# A helical minibinder on the strands of a Xanthomonadaceae porin family protein

The surface covered by the binder consists mostly of β-strands, with a few adjoining loops, and it mixes aromatic and aliphatic side chains with acidic ones. It belongs to a porin family protein from Xanthomonadaceae, and a two-helix minibinder of 65 residues lies against it. All structures and outcomes described here come from computational prediction, and none was measured.

Target sequence: MKKHFVLAIGLALASLSAPAMAEGQGFVRFEAGSSDVEFEFDGFRGSDEDTAYGVRGGYWFNPNVAIEGFYTRYYSQRYDDGFESASLKLHAVGVGVVGKKNFGGDQQGFYISGRGGFARGVATVDVDGSVEEADAGDVKPYVGVGVGYDFSPGFGLGLNYDQVKGGDEGLDVTARTLTLGLELRI

Starting binder: MSKEEKLEGIEKILKPKFLNPFIDYANELKEKGLISEEEAEEKIKDFEEKFKKMVEVIKKLFEKN

Each design alters the best binder found so far, called the parent sequence, and is compared with it.

## 1. Phe18Tyr

With Phe18Tyr in helix 1, computed binding goes up. The binder's phenylalanine lies against target Phe39, Gly46, Ser47 and Asp48. Tyrosine keeps these contacts and adds a hydrogen bond to the backbone of target Val37, while binder Leu61 loses touch with target Asp168. The gain probably comes from the hydroxyl, which supplies a polar anchor without sacrificing the ring. Tyr18 enters the parent sequence.

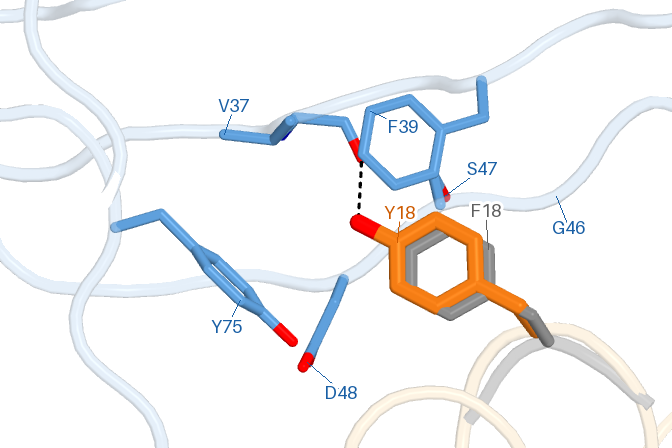
Phe18Tyr among target Val37, Phe39, Gly46, Ser47, Asp48 and Tyr75, with the old side chain in gray, the new one in orange and the target's residues in blue. These views use one predicted model apiece and draw its polar contacts as dashes; a bond that most other predictions lack is treated as absent in the text.

## 2. Lys50His

Lys50His, in helix 2, gives a poorer predicted binder. Both side chains rest against target Phe44, and binder Tyr18 even gains a hydrogen bond to the backbone of target Asp48, so the contacts do not explain the decline. One possibility is that histidine, mostly neutral, suits this acidic surface less well than lysine. Lys50 stays.

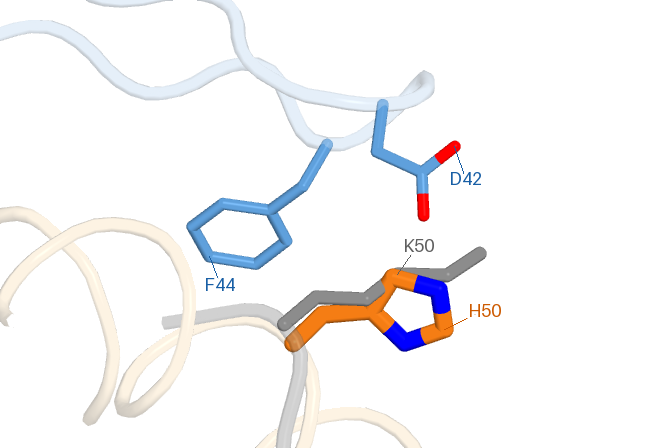
Lys50His beside target Asp42 and Phe44.

## 3. Ile13Lys

Ile13Lys is predicted to be severely damaging. In the parent sequence, this helix 1 isoleucine nestles among target Gln77, Tyr79, Ala86, Ser87 and Leu88. With lysine, the model cannot place the binder reliably. The site appears to need a hydrophobic side chain, since a polar end would have to give up water to fit there. The substitution is dropped.

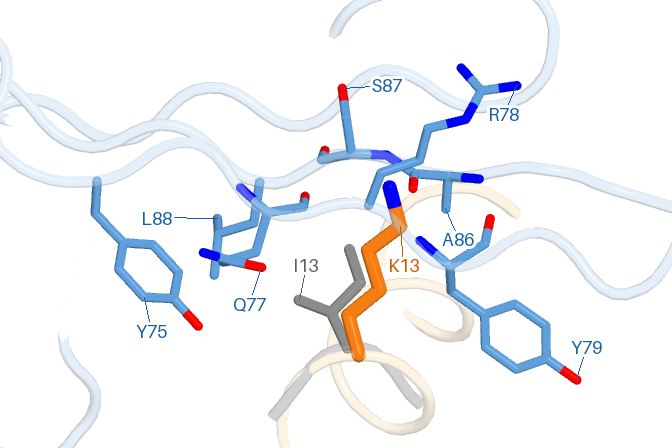
Ile13Lys, laid onto the parent's pose, near target Tyr75, Gln77, Arg78, Tyr79, Ala86, Ser87 and Leu88.

## 4. Lys17Arg

Lys17Arg improves predicted binding greatly. The lysine, in helix 1, touches target Asp48. Arginine forms a salt bridge with that aspartate and also reaches target Gln77, to which it hydrogen bonds. Its broad guanidinium group can serve several acceptors at once, which plausibly lets it link neighboring parts of the target.

Elsewhere, binder Tyr18 gains contact with target Phe44, binder Lys50 with target Gly43, and binder Leu61 with target Asp168. Arg17 is carried forward.

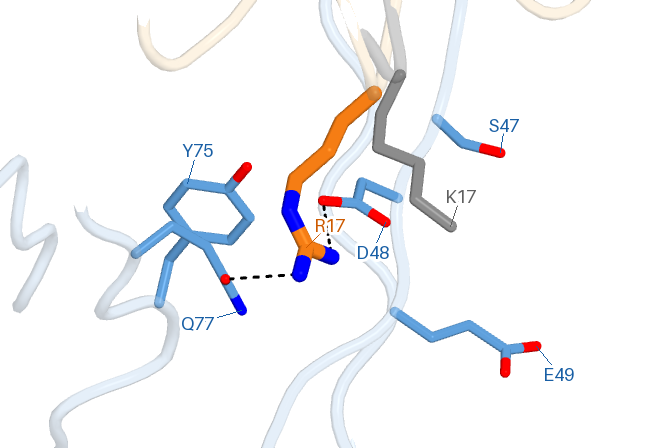
Lys17Arg with target Ser47, Asp48, Glu49, Tyr75 and Gln77.

## 5. Phe51Leu + Ile58Met

When Phe51Leu + Ile58Met are made together in helix 2, computed binding goes down sharply. Each new side chain keeps its predecessor's partners: target Phe44 for position 51, and target Phe39 and Leu171 for position 58. Around them, binder Phe22, Lys50 and Lys53 lose their contacts with target Phe44, Gly43 and Phe41, respectively, although binder Phe47 now meets target Phe44.

This suggests a poorer fit around the target's phenylalanines, even though both replacements are hydrophobic. The loss cannot be assigned to either substitution, and neither is kept.

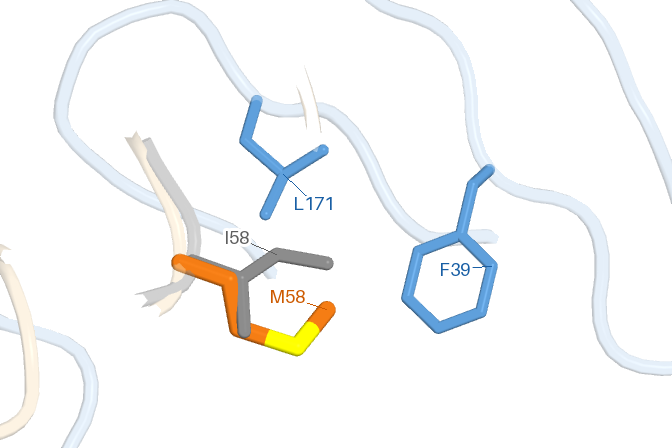
Ile58Met, one substitution of the pair, beside target Phe39 and Leu171.

## 6. Tyr18Phe

The reversion Tyr18Phe makes the binder far less likely to bind, by the model. The ring still lies against target Phe39, Gly46, Ser47 and Asp48, but the hydrogen bond to the Val37 backbone disappears, along with contacts to Phe44 and Tyr75. Binder Lys50 also parts from target Gly43. As in design 1, the hydroxyl seems to hold the ring in place, and it may matter more now that Arg17 is its neighbor. The parent sequence retains tyrosine.

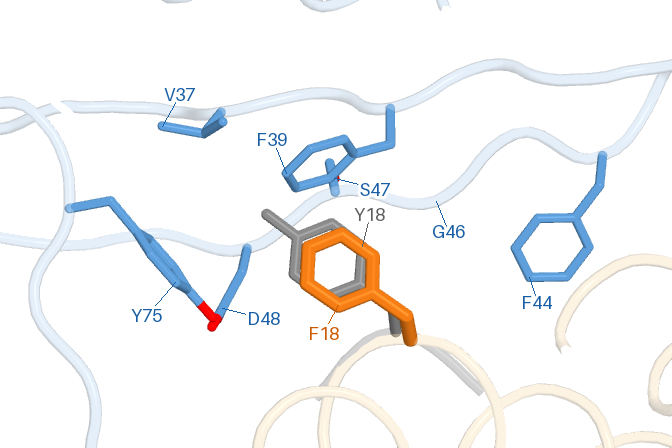
Tyr18Phe among target Val37, Phe39, Phe44, Gly46, Ser47, Asp48 and Tyr75.

## 7. Glu8Asp + Gly9Tyr

Glu8Asp + Gly9Tyr, both in helix 1, yield a better predicted binder. Position 8 has no lasting contact with the target as either residue. Gly9 only grazes target Ala86, whereas Tyr9 spreads across target Tyr79, Glu84, Ala86 and Val127. Binder Arg17 also gains a hydrogen bond to the backbone of target Glu49. In exchange, binder Lys12 loses its salt bridge to target Glu84, and binder Ile13 its contact with target Arg78.

A ring covering previously open surface is a plausible contribution, but neither substitution is tested alone, so the credit belongs to the pair. Both join the parent sequence.

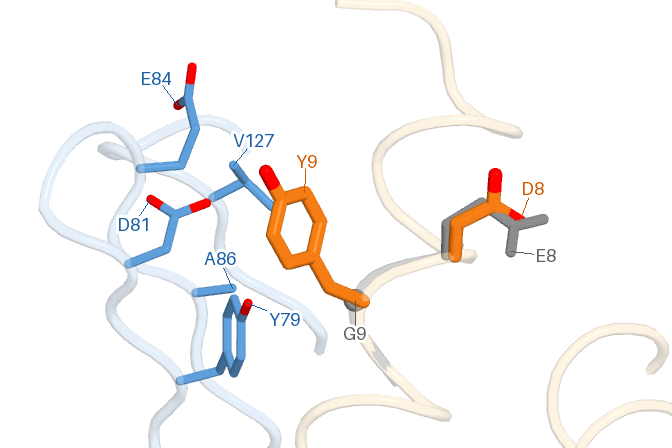
Glu8Asp + Gly9Tyr, shown with target Tyr79, Asp81, Glu84, Ala86 and Val127.

## 8. Lys64Arg

Lys64Arg leaves predicted binding essentially unchanged. At the end of helix 2, either residue forms salt bridges with Asp168 and Glu169 in a target loop. Arginine adds a hydrogen bond to the backbone of target Asp135, and binder Met54 picks up target Leu171, with no evident benefit. Positive charge may be all that this site asks for. The parent sequence keeps lysine.

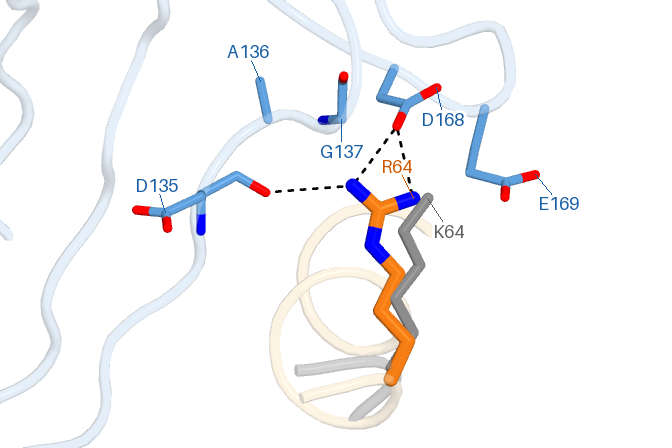
Lys64Arg near target Asp135, Ala136, Gly137, Asp168 and Glu169.

## 9. Phe47Leu

Phe47Leu is predicted to be tolerated, with no clear gain or loss. This helix 2 position of the binder only brushes target Phe44, before and after, so the ring probably contributes little to recognition. New contacts of binder Met54 with target Leu171 and of binder Lys64 with target Glu169 make no apparent difference. The substitution is not adopted.

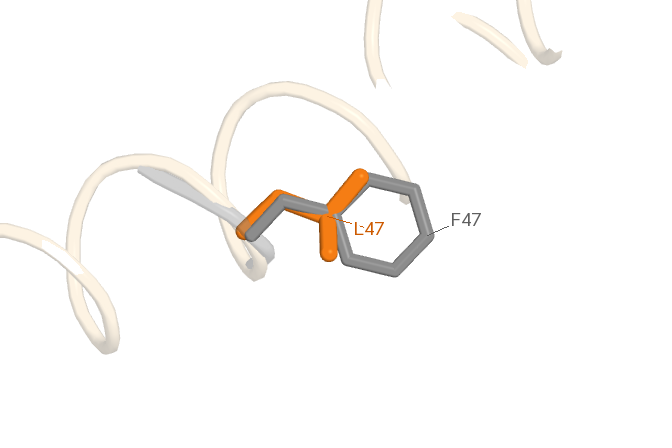
Phe47Leu, with no target residue close enough to be drawn.

## 10. Leu7Asp

With Leu7Asp, predicted binding is greatly reduced. The leucine, in helix 1, makes only glancing contact with target Glu132, yet the variant has no dependable position on the target. Lost contacts cannot account for so large an effect. Aspartate may repel Glu132, and as a poor helix former it may also unsettle the binder itself. Leu7 remains.

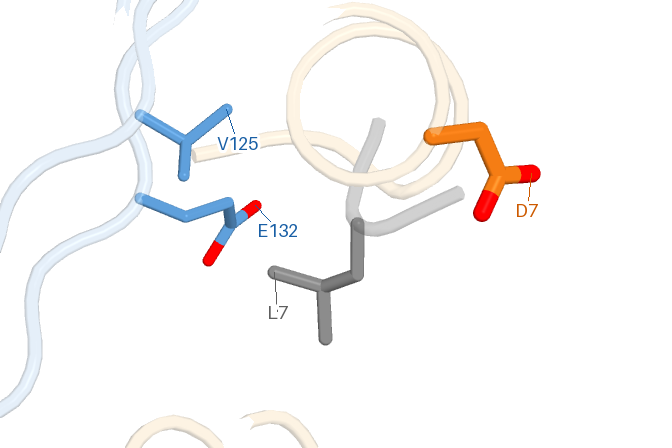
Leu7Asp, superposed on the parent's pose, near target Val125 and Glu132.

## 11. Lys6Gln

Lys6Gln gives a much poorer predicted binder. The lysine, early in helix 1, runs along target Val127, Ser130 and Glu132, with a hydrogen bond to Ser130 and a salt bridge to Glu132. With glutamine, the model no longer settles on a bound arrangement. Glutamine can hydrogen bond but is shorter and uncharged, so the missing salt bridge is a likely cause. The parent sequence stands.

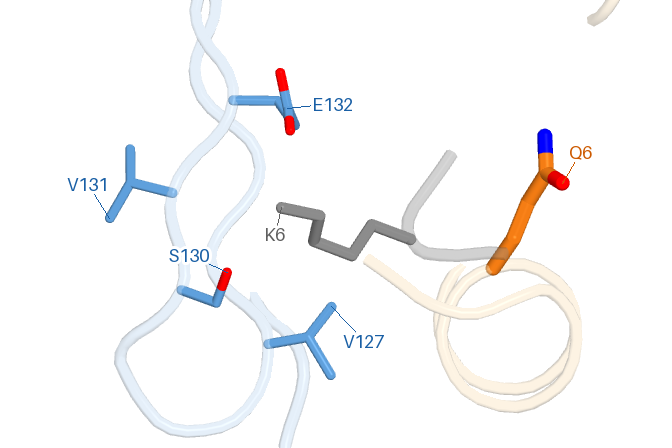
Lys6Gln, placed on the parent's pose, with target Val127, Ser130, Val131 and Glu132.

## 12. Leu14Met

After Leu14Met, computed binding stays about level. The helix 1 leucine touches target Tyr75 and Leu88; methionine keeps Leu88 and trades Tyr75 for Phe39. Binder Met54 gains target Leu171, while binder Arg17 loses its bond to the target Glu49 backbone and binder Lys50 its contact with target Gly43. This hydrophobic site seems to accept either shape. Leucine is retained.

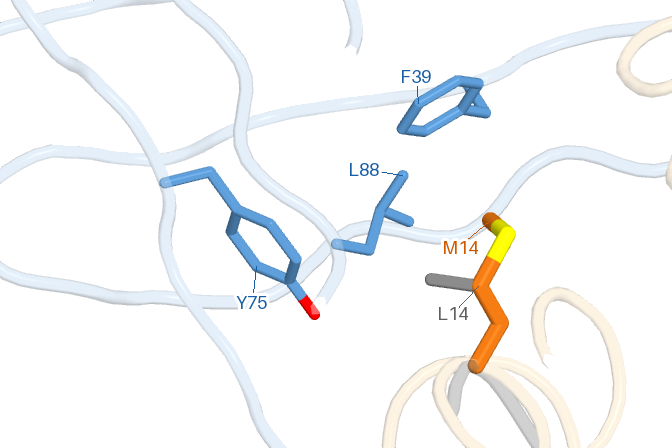
Leu14Met among target Phe39, Tyr75 and Leu88.

## 13. Lys6Gln + Val57Ile

The combination Lys6Gln + Val57Ile is much less likely to bind, by the model. In the parent sequence, Lys6 pairs with target Glu132 and Val57, in helix 2, touches target Phe41. The variant's placement is too uncertain to show new contacts. Lys6Gln alone causes a similar loss in design 11, so the larger side chain at position 57 offers no rescue, and its own effect is unknown. Both substitutions are discarded.

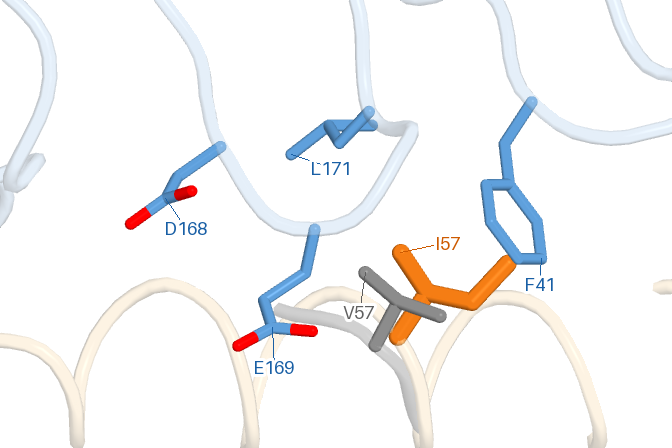
Val57Ile from this pair, overlaid on the parent's pose, near target Phe41, Asp168, Glu169 and Leu171.

## 14. Ile13Asn

Ile13Asn sends computed binding steeply down. The isoleucine's fit against target Gln77, Tyr79, Ala86, Ser87 and Leu88 again gives way to a complex that the model cannot define. Asparagine is neutral and compact, so the charge and length of lysine in design 3 cannot explain both results. Loss of hydrophobic packing fits both. Ile13 stays.

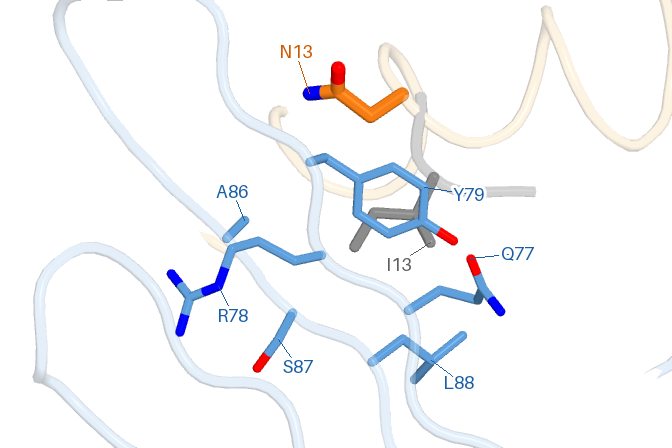
Ile13Asn, set onto the parent's pose, with target Gln77, Arg78, Tyr79, Ala86, Ser87 and Leu88.

## 15. Tyr18Gly

Tyr18Gly is predicted to be highly damaging. The tyrosine's hydrogen bond to target Val37 and its broad ring contacts vanish, leaving only a faint touch on target Phe44. Binder Arg17, Lys50 and Ile58 also lose contacts with target Glu49, Gly43 and Phe39, respectively, although binder Met54 gains target Leu171. Tyrosine thus appears to steady the surrounding interface, and glycine may weaken the helix as well. Tyr18 is kept.

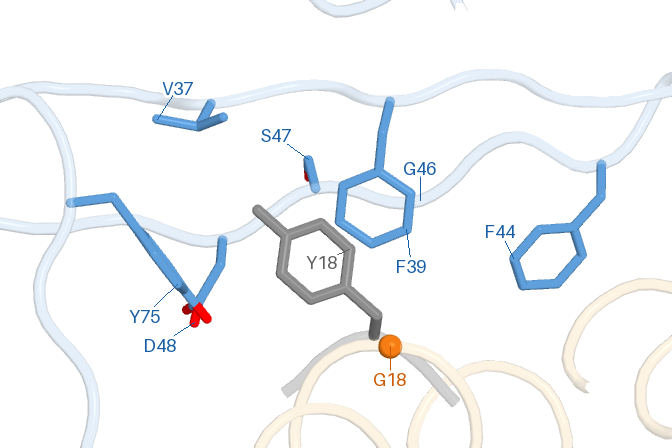
Tyr18Gly among target Val37, Phe39, Phe44, Gly46, Ser47, Asp48 and Tyr75.

## The resulting binder

The best overall is design 7, which carries Glu8Asp + Gly9Tyr + Lys17Arg + Phe18Tyr. It is a far better predicted binder than the starting sequence, and its interface is modelled with confidence.

Final binder: MSKEEKLDYIEKILKPRYLNPFIDYANELKEKGLISEEEAEEKIKDFEEKFKKMVEVIKKLFEKN

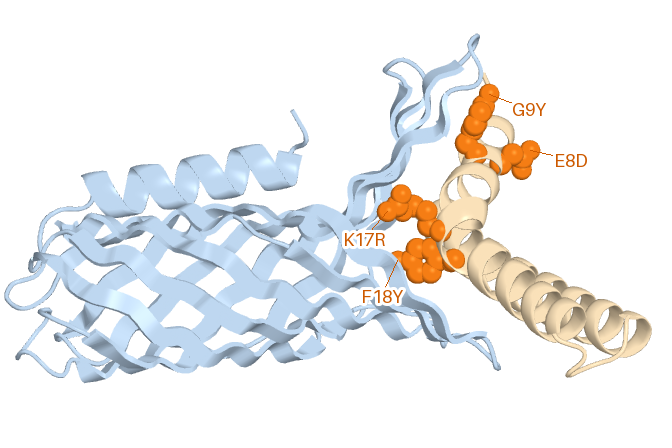
The whole final complex, with the target in pale blue, the binder in pale orange and the side chains that differ from the start as orange spheres.

## What this target wants from a binder

The predictions favor a helix 1 that combines hydrophobic packing with well-placed polar groups. It needs a positive Lys6 at target Glu132, a hydrophobic Ile13 against target Ala86 and Leu88, Arg17 linking target Asp48 and Gln77, and Tyr18 bonded to the target Val37 backbone. Tyr9, covering target Tyr79 and Val127, is favored in company with Asp8.

On helix 2, the modelled interface rests on Phe51, Met54, Val57 and Ile58 against the cluster of target Phe39, Phe41 and Phe44, and on Phe62, untested here, against the surface around target Val125 and Ala134. There is some latitude: leucine or methionine at binder position 14, phenylalanine or leucine at 47, and lysine or arginine at 64.

The predictions argue against glutamine at binder position 6, aspartate at 7, polar residues at 13, loss of the hydroxyl or ring at 18, histidine at 50, and the pairing of Leu51 with Met58.